The target is a HicA family toxin from a type II toxin-antitoxin system in Nostocales. Its binding site spans one face of a helix and the neighboring strands and loops, and the binder is a nanobody.

Target sequence: MGKLRVLSAREVCRILEENGFVQVRQRGSHIMMQMQTEDSTITVPIPNYEELRIGTLRSIIRQSGLPRVLFEVT

Starting nanobody: QVQLQESGGGLVQAGGSLRLSCAASGYTDSIYNTGWYRQAPGKEREFVAAINRNGGTAYADSVKGRFTISRDNAKNTVYLQMNSLKPEDTAVYYCAALTIIGQPDYDYWGQGTQVTVSS

Computed backbone of the complex, before any changes:
């Protein structure tokens, strides 16, 4: 399991957009990212920070359902 | 650097359909997302639908299954097909473009087109 990158909200949003998510609306301090699936909608709130804490990033990855490797140091 | 022009609004009876168009001009290659937002009198502007550069789409729950967003890249135009319209859909509809992903607000906005749904 590789090391997670130090990522900003903006960088995380870019990764999600490249992988099927669409930025919809900011709600409060969070940027809302949404992906349509065959049966439902996945919505992931991204706190708008210039550096995300590791626990926050892990939660975002889990909620998104995306492969962890997209967020790892290459 | 990007200009957006909405069209296709109008008056329609409940249960009817309209198709809105958002024509983009200028530096259109810089657009990541194009979205539709609406604002009814006395209410905050609310998200309706968006389509990204990769063809991903998103919808507000209130319009899901009734509205369809699509894009014609040859015409630099995004469409919102609105079916089964309800009086609650009455609003000014705005086209918006996002050129910097992760930015809180969309960069560019059209002037809006009125949609009125009568009961």
């Amino acid at each position: 399991m590789g090391k997670l990158r130090v990522l900003s909200a903006r960088e995380v949003c870019r990764i999600l957009e490249e992988n099927g998510f669409v930025q919809v609306r900011q709600r409060g301090s969070h940027i809302m990212m949404q992906m349509q699936t065959e049966d439902s909608t996945i919505t992931v709130p991204i706190p708008n920070y210039e550096e995300l804490r590791i626990g926050t990033l892990r939660s975002i990855i889990r909620q998104s359902g995306l492969p962890r490797v997209l967020f790892e140091v290459t | 650097q990007v200009q957006l022009q909405e069209s296709g609004g109008g008056l329609v009876q409940a249960g009817g359909s309209l198709r809105l168009s958002c024509a983009a001009s200028g530096y259109t290659d810089s657009i990541y997302n194009t979205g539709w937002y609406r604002q009814a009198p006395g209410k905050e502007r609310e998200f309706v639908a968006a389509i990204n550069r990769n063809g991903g789409t998103a919808y507000a729950d209130s319009v899901k299954g009734r509205f369809t967003i699509s894009r014609d890249n040859a015409k630099n135009t995004v469409y919102l097909q609105m079916n089964s319209l309800k009086p609650e859909d009455t609003a000014v509809y705005y086209c918006a473009a996002l050129t910097i992903i992760g930015q809180p607000d969309y960069d560019y906005w059209g002037q809006g087109t009125q949609v009125t749904v009568s009961s």

Numbering is sequential along each chain and follows no antibody scheme. All structures and outcomes here are computed predictions, plausible but unmeasured.

## Step 1: Glycine and proline

Problem: What do G56S in CDR2 and P104L in CDR3 do to the starting design?

Solution: Computed binding goes up, making this the running best. Pro104 rested against target Gln26, whereas Leu104 reaches target His30 and Ile31, plausible partners for a larger hydrophobic side chain. Ser56 only grazes the target, but neither substitution is tested alone.

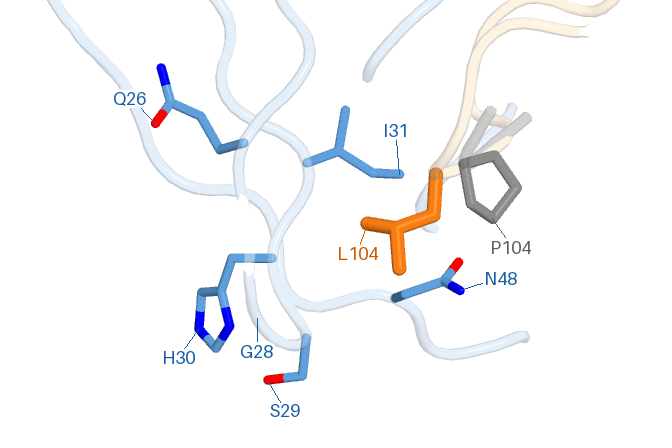
P104L near target Gln26, His30 and Ile31, with the old side chain gray, the new one orange and target residues blue. Only one of the repeated predictions is pictured each time, with dashes for its possible hydrogen bonds; the text follows the consensus of the predictions, so the two can differ.

## Step 2: Two leucines

Problem: What if CDR3 becomes more polar through L98Q and L104T?

Solution: Computed binding drops sharply, and no reliable complex is predicted. The leucines covered target Gln23, His30 and Ile31, packing that polar replacements may struggle to supply.

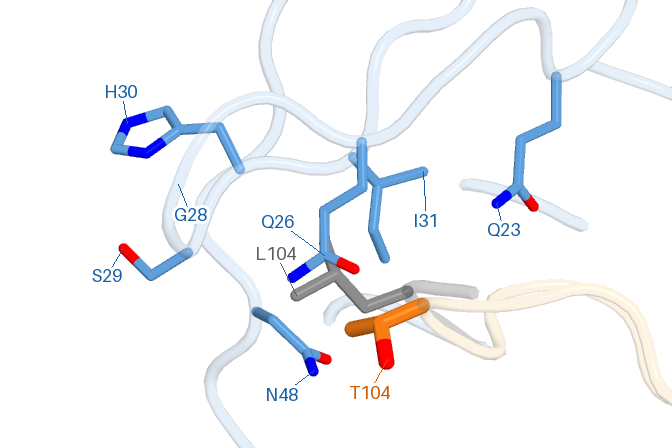
L104T beside target His30 and Ile31.

## Step 3: A pair in CDR1

Problem: How does the running best respond to Y32G and N33D?

Solution: Computed binding goes far down, leaving the pose uncertain. Tyr32 skimmed target Glu17, and Asn33 hydrogen-bonded to the backbone of target Gln23. Aspartate may repel that glutamate, while glycine may loosen the loop.

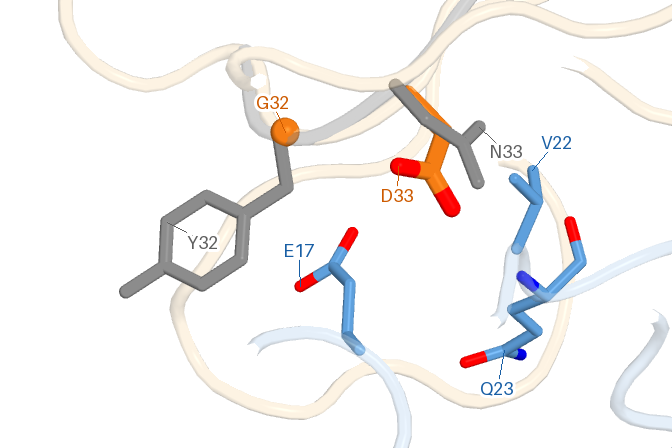
N33D and Y32G, overlaid on the earlier pose near target Glu17 and Gln23.

## Step 4: Swapping neighbors

Problem: What happens when Q103L and L104Q exchange two CDR3 side chains?

Solution: The swap sends computed binding steeply down, with no dependable pose. Gln103 bonded to target Gln23 through its backbone, which leucine could also do, so losing Leu104 against target His30 and Ile31 seems the likelier cause.

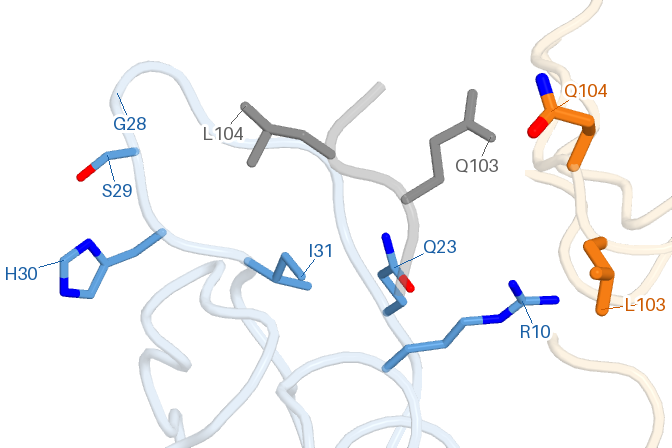
L104Q and Q103L, placed on the earlier pose near target Gln23, His30 and Ile31.

## Step 5: Position 98

Problem: What does L98N in CDR3 do by itself?

Solution: Computed binding goes down. Leu98 lay against target Gln23, which the polar asparagine hardly reaches, and the binder's Glu44 loses its salt bridge to target Arg27. Nonpolar bulk appears useful here, even against a polar residue.

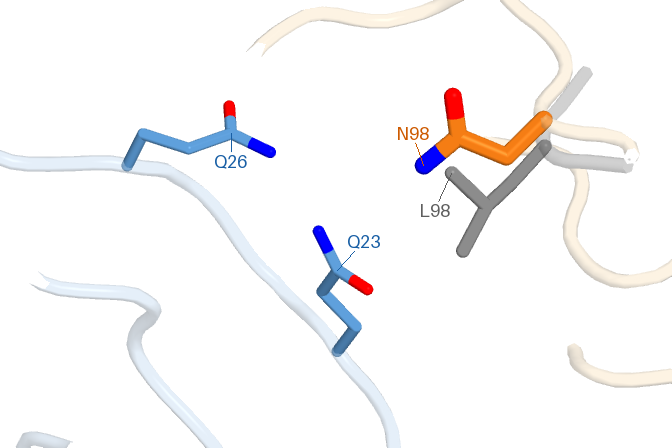
L98N beside target Gln23 and Gln26.

## Step 6: Hydroxyl groups

Problem: In CDR3, I100S adds a hydroxyl and Y106F removes one. What is the net effect?

Solution: Computed binding holds about level, and the running best stays. Ser100 turns a faint contact with target Arg10 into a hydrogen bond. Phe106 gives up the tyrosine's bond to the target's Gln23 backbone and its packing against Arg25. Gain and loss may cancel.

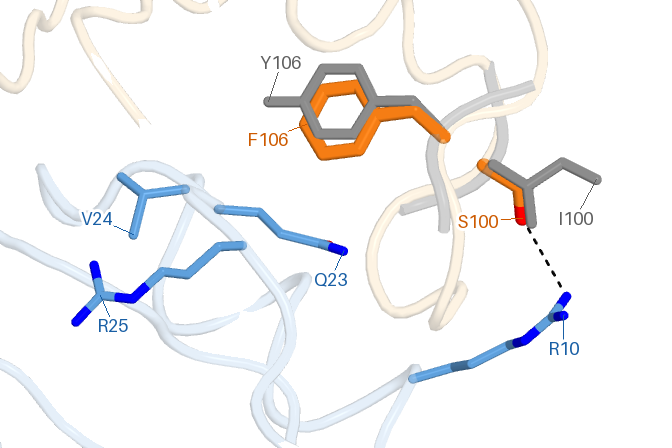
Y106F and I100S with target Arg10, Gln23 and Arg25.

## Step 7: Two charges

Problem: How do T57D in CDR2 and Y106R in CDR3 fare?

Solution: Computed binding falls a long way, and the binder cannot be confidently placed. Thr57 only brushed target Val22 and Gln36. Tyr106 leaned on target Arg25, where another arginine could bring repulsion.

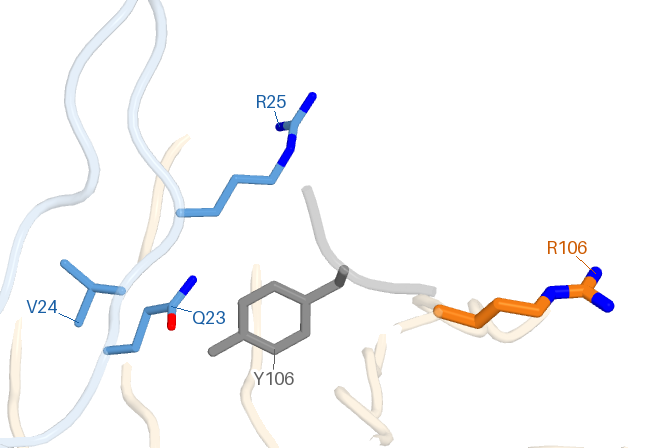
Y106R, superimposed on the earlier pose beside target Gln23, Val24 and Arg25.

## Step 8: The end of CDR2

Problem: What comes of the larger side chains in T57H and A58N?

Solution: They bring computed binding down. His57 stays peripheral, while Asn58 trades alanine's packing against target Val22 for hydrogen bonds to target Gln34 and Gln36. Those bonds may not repay the cost of pulling polar groups out of water.

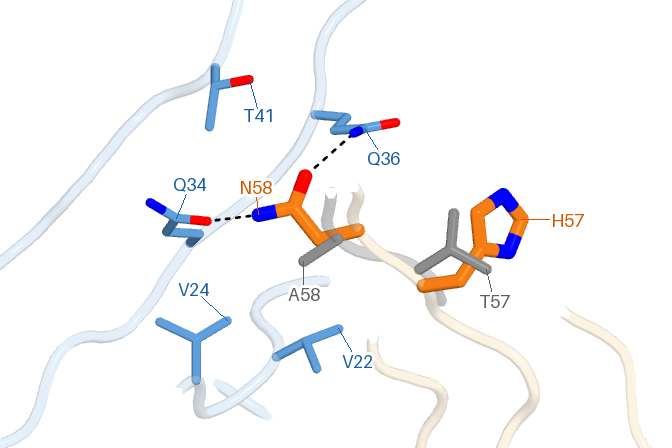
A58N and T57H near target Val22, Gln34 and Gln36.

## Step 9: Tyrosines in two loops

Problem: What if A58Y adds a ring to CDR2 while Y106E takes one from CDR3?

Solution: Computed binding goes down heavily, and no clear pose emerges. Tyrosine may crowd the spot where Ala58 met target Val22. Glutamate could attract target Arg25, but lacks the ring that lay against it.

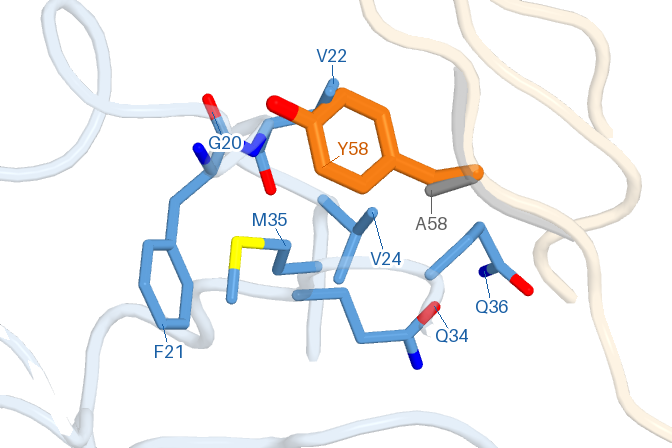
A58Y, overlaid on the earlier pose near target Val22, Gln34 and Gln36.

## Step 10: Positions 54 and 104

Problem: Where do N54F in CDR2 and L104I in CDR3 lead?

Solution: Computed binding rises, and both substitutions join the running best. Asn54 bonded to the backbone of target Glu17. Phe54 instead lies across that residue and target Glu18, probably using their carbon stems, and the binder's Arg53 gains a salt bridge to target Glu17. Ile104 shifts its packing from target His30 and Ile31 to Ser29 and Asn48. The two contributions cannot be separated.

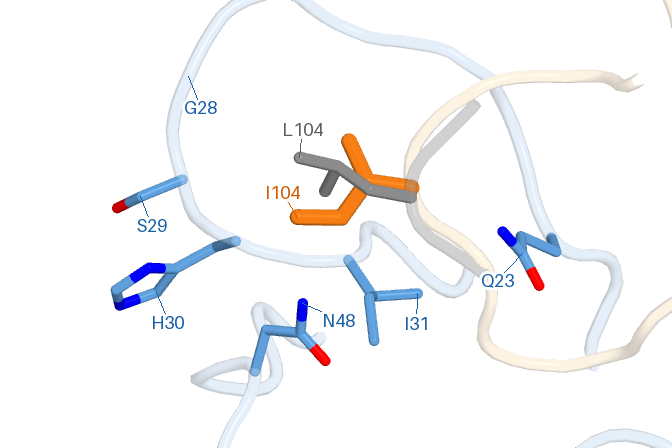
L104I among target Ser29, His30, Ile31 and Asn48.

## Step 11: Arginine and glycine

Problem: What is the effect of R53T in CDR2 with G102L in CDR3?

Solution: Computed binding plunges, without a trustworthy pose. Threonine removes a like charge near target Arg14 but cannot keep the salt bridge to target Glu17. Gly102 bonded to target Gln23 through its backbone, a close approach that leucine may obstruct.

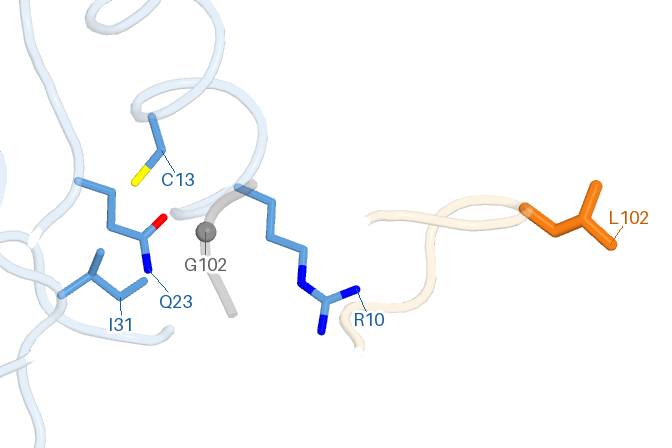
G102L, set on the earlier pose near target Arg10, Cys13 and Gln23.

## Step 12: Position 59

Problem: How does Y59R in CDR2 compare?

Solution: Computed binding is essentially unchanged, so the substitution is not kept. Arg59 hydrogen-bonds to target Gln36, which tyrosine only grazed, but framework Lys64 loses its bond to target Thr41, perhaps an even trade.

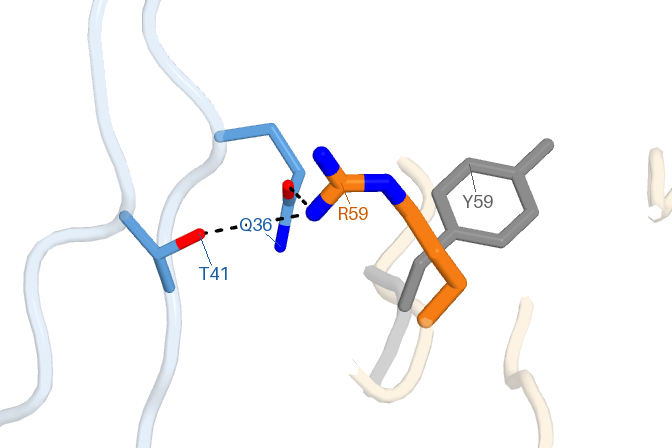
Y59R beside target Gln36 and Thr41.

## Step 13: Position 32

Problem: What does Y32K do in CDR1?

Solution: Computed binding goes up strongly, giving a new running best. Tyr32 had been hydrogen-bonding to target Arg14, whereas Lys32 just brushes target Glu17. The binder's Ile104 gains a backbone bond to target Arg25 and leaves target Asn48. Attraction to the glutamate may help, though these contacts hardly explain so large a gain.

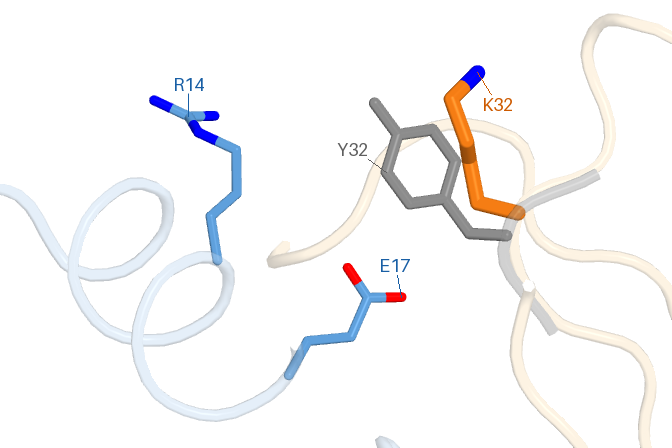
Y32K near target Arg14 and Glu17.

## Step 14: Asparagine out, asparagine in

Problem: What follows from N33A in CDR1 and F54N in CDR2?

Solution: Computed binding ends up far lower. Ala33 loses the bond to the target's Gln23 backbone, and Asn54 gives up the packing across target Glu17 and Glu18. The binder's Arg53 salt bridge and Ile104 backbone bond also vanish, and new hydrogen bonds elsewhere apparently cannot compensate.

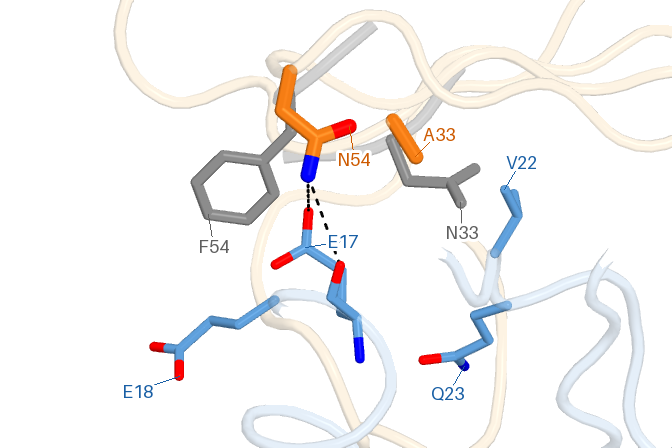
F54N and N33A with target Glu17, Glu18 and Gln23.

## Step 15: Positions 54 and 103

Problem: What if F54N is paired with Q103S in CDR3?

Solution: Again computed binding goes far down. Ser103 keeps the backbone bond to target Gln23, but Asn54 scarcely meets target Glu17, and the same Arg53 and Ile104 bonds disappear from the binder. The shared pattern suggests that losing Phe54 matters, without isolating it.

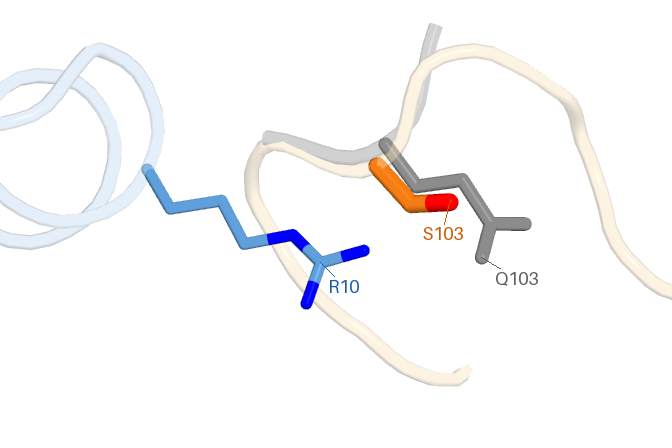
Q103S near target Arg10.

## Step 16: Position 52

Problem: How does N52M in CDR2 turn out?

Solution: Computed binding drops steeply, and the pose becomes uncertain. Asn52 sat against target Glu17 and hydrogen-bonded to the backbone of target Phe21. Methionine cannot donate that bond and may be too long for the space.

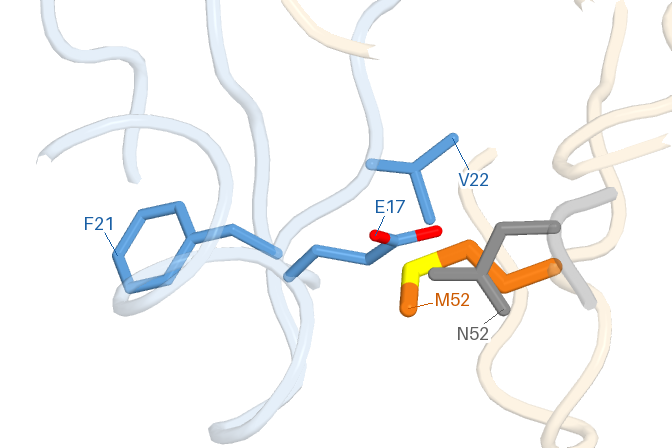
N52M, overlaid on the earlier pose beside target Glu17, Phe21 and Val22.

## What the predictions favor

The overall best comes from step 13 and carries Y32K, N54F, G56S and P104I. Its computed binding is far above that of the start.

Final nanobody: QVQLQESGGGLVQAGGSLRLSCAASGYTDSIKNTGWYRQAPGKEREFVAAINRFGSTAYADSVKGRFTISRDNAKNTVYLQMNSLKPEDTAVYYCAALTIIGQIDYDYWGQGTQVTVSS

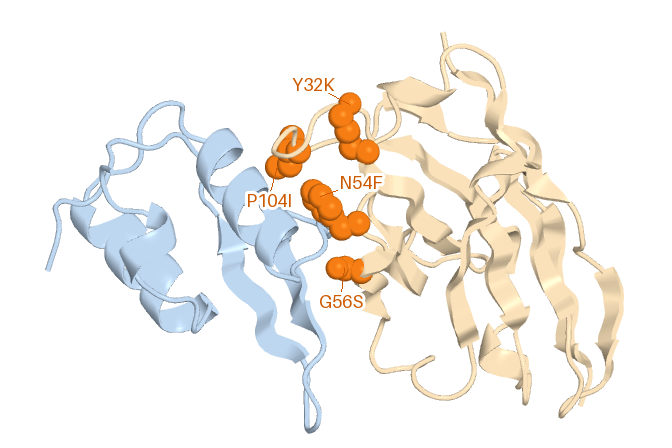
The final complex, with the target pale blue, the binder pale orange and side chains that differ from the start as orange spheres.

At the center of the site, the predictions favor hydrogen bonds to the target's exposed backbone: the binder's Asn52, Asn33 and Tyr37 meet target Phe21, Gln23 and Arg25, respectively. The backbones of binder Gly102 and Gln103 also hold target Gln23.

Around these bonds, they favor nonpolar binder side chains: small Ala58, aliphatic Leu98 and Ile101, leucine or isoleucine at 104, and rings at 47, 54 and 106. Charges in the best design complement the target, with Arg53 and Lys32 near target Glu17 and Asp105 paired with target Arg25.

The predictions argue against polar residues at binder positions 98 and 104, charge at 106, bulk at 58 or 102, and replacing Asn33, Asn52 or Phe54, though most of that evidence comes from paired substitutions. Variants with new hydrogen bonds at the rim, from positions 58, 59 or 100, lose other contacts and bring no gain in computed binding.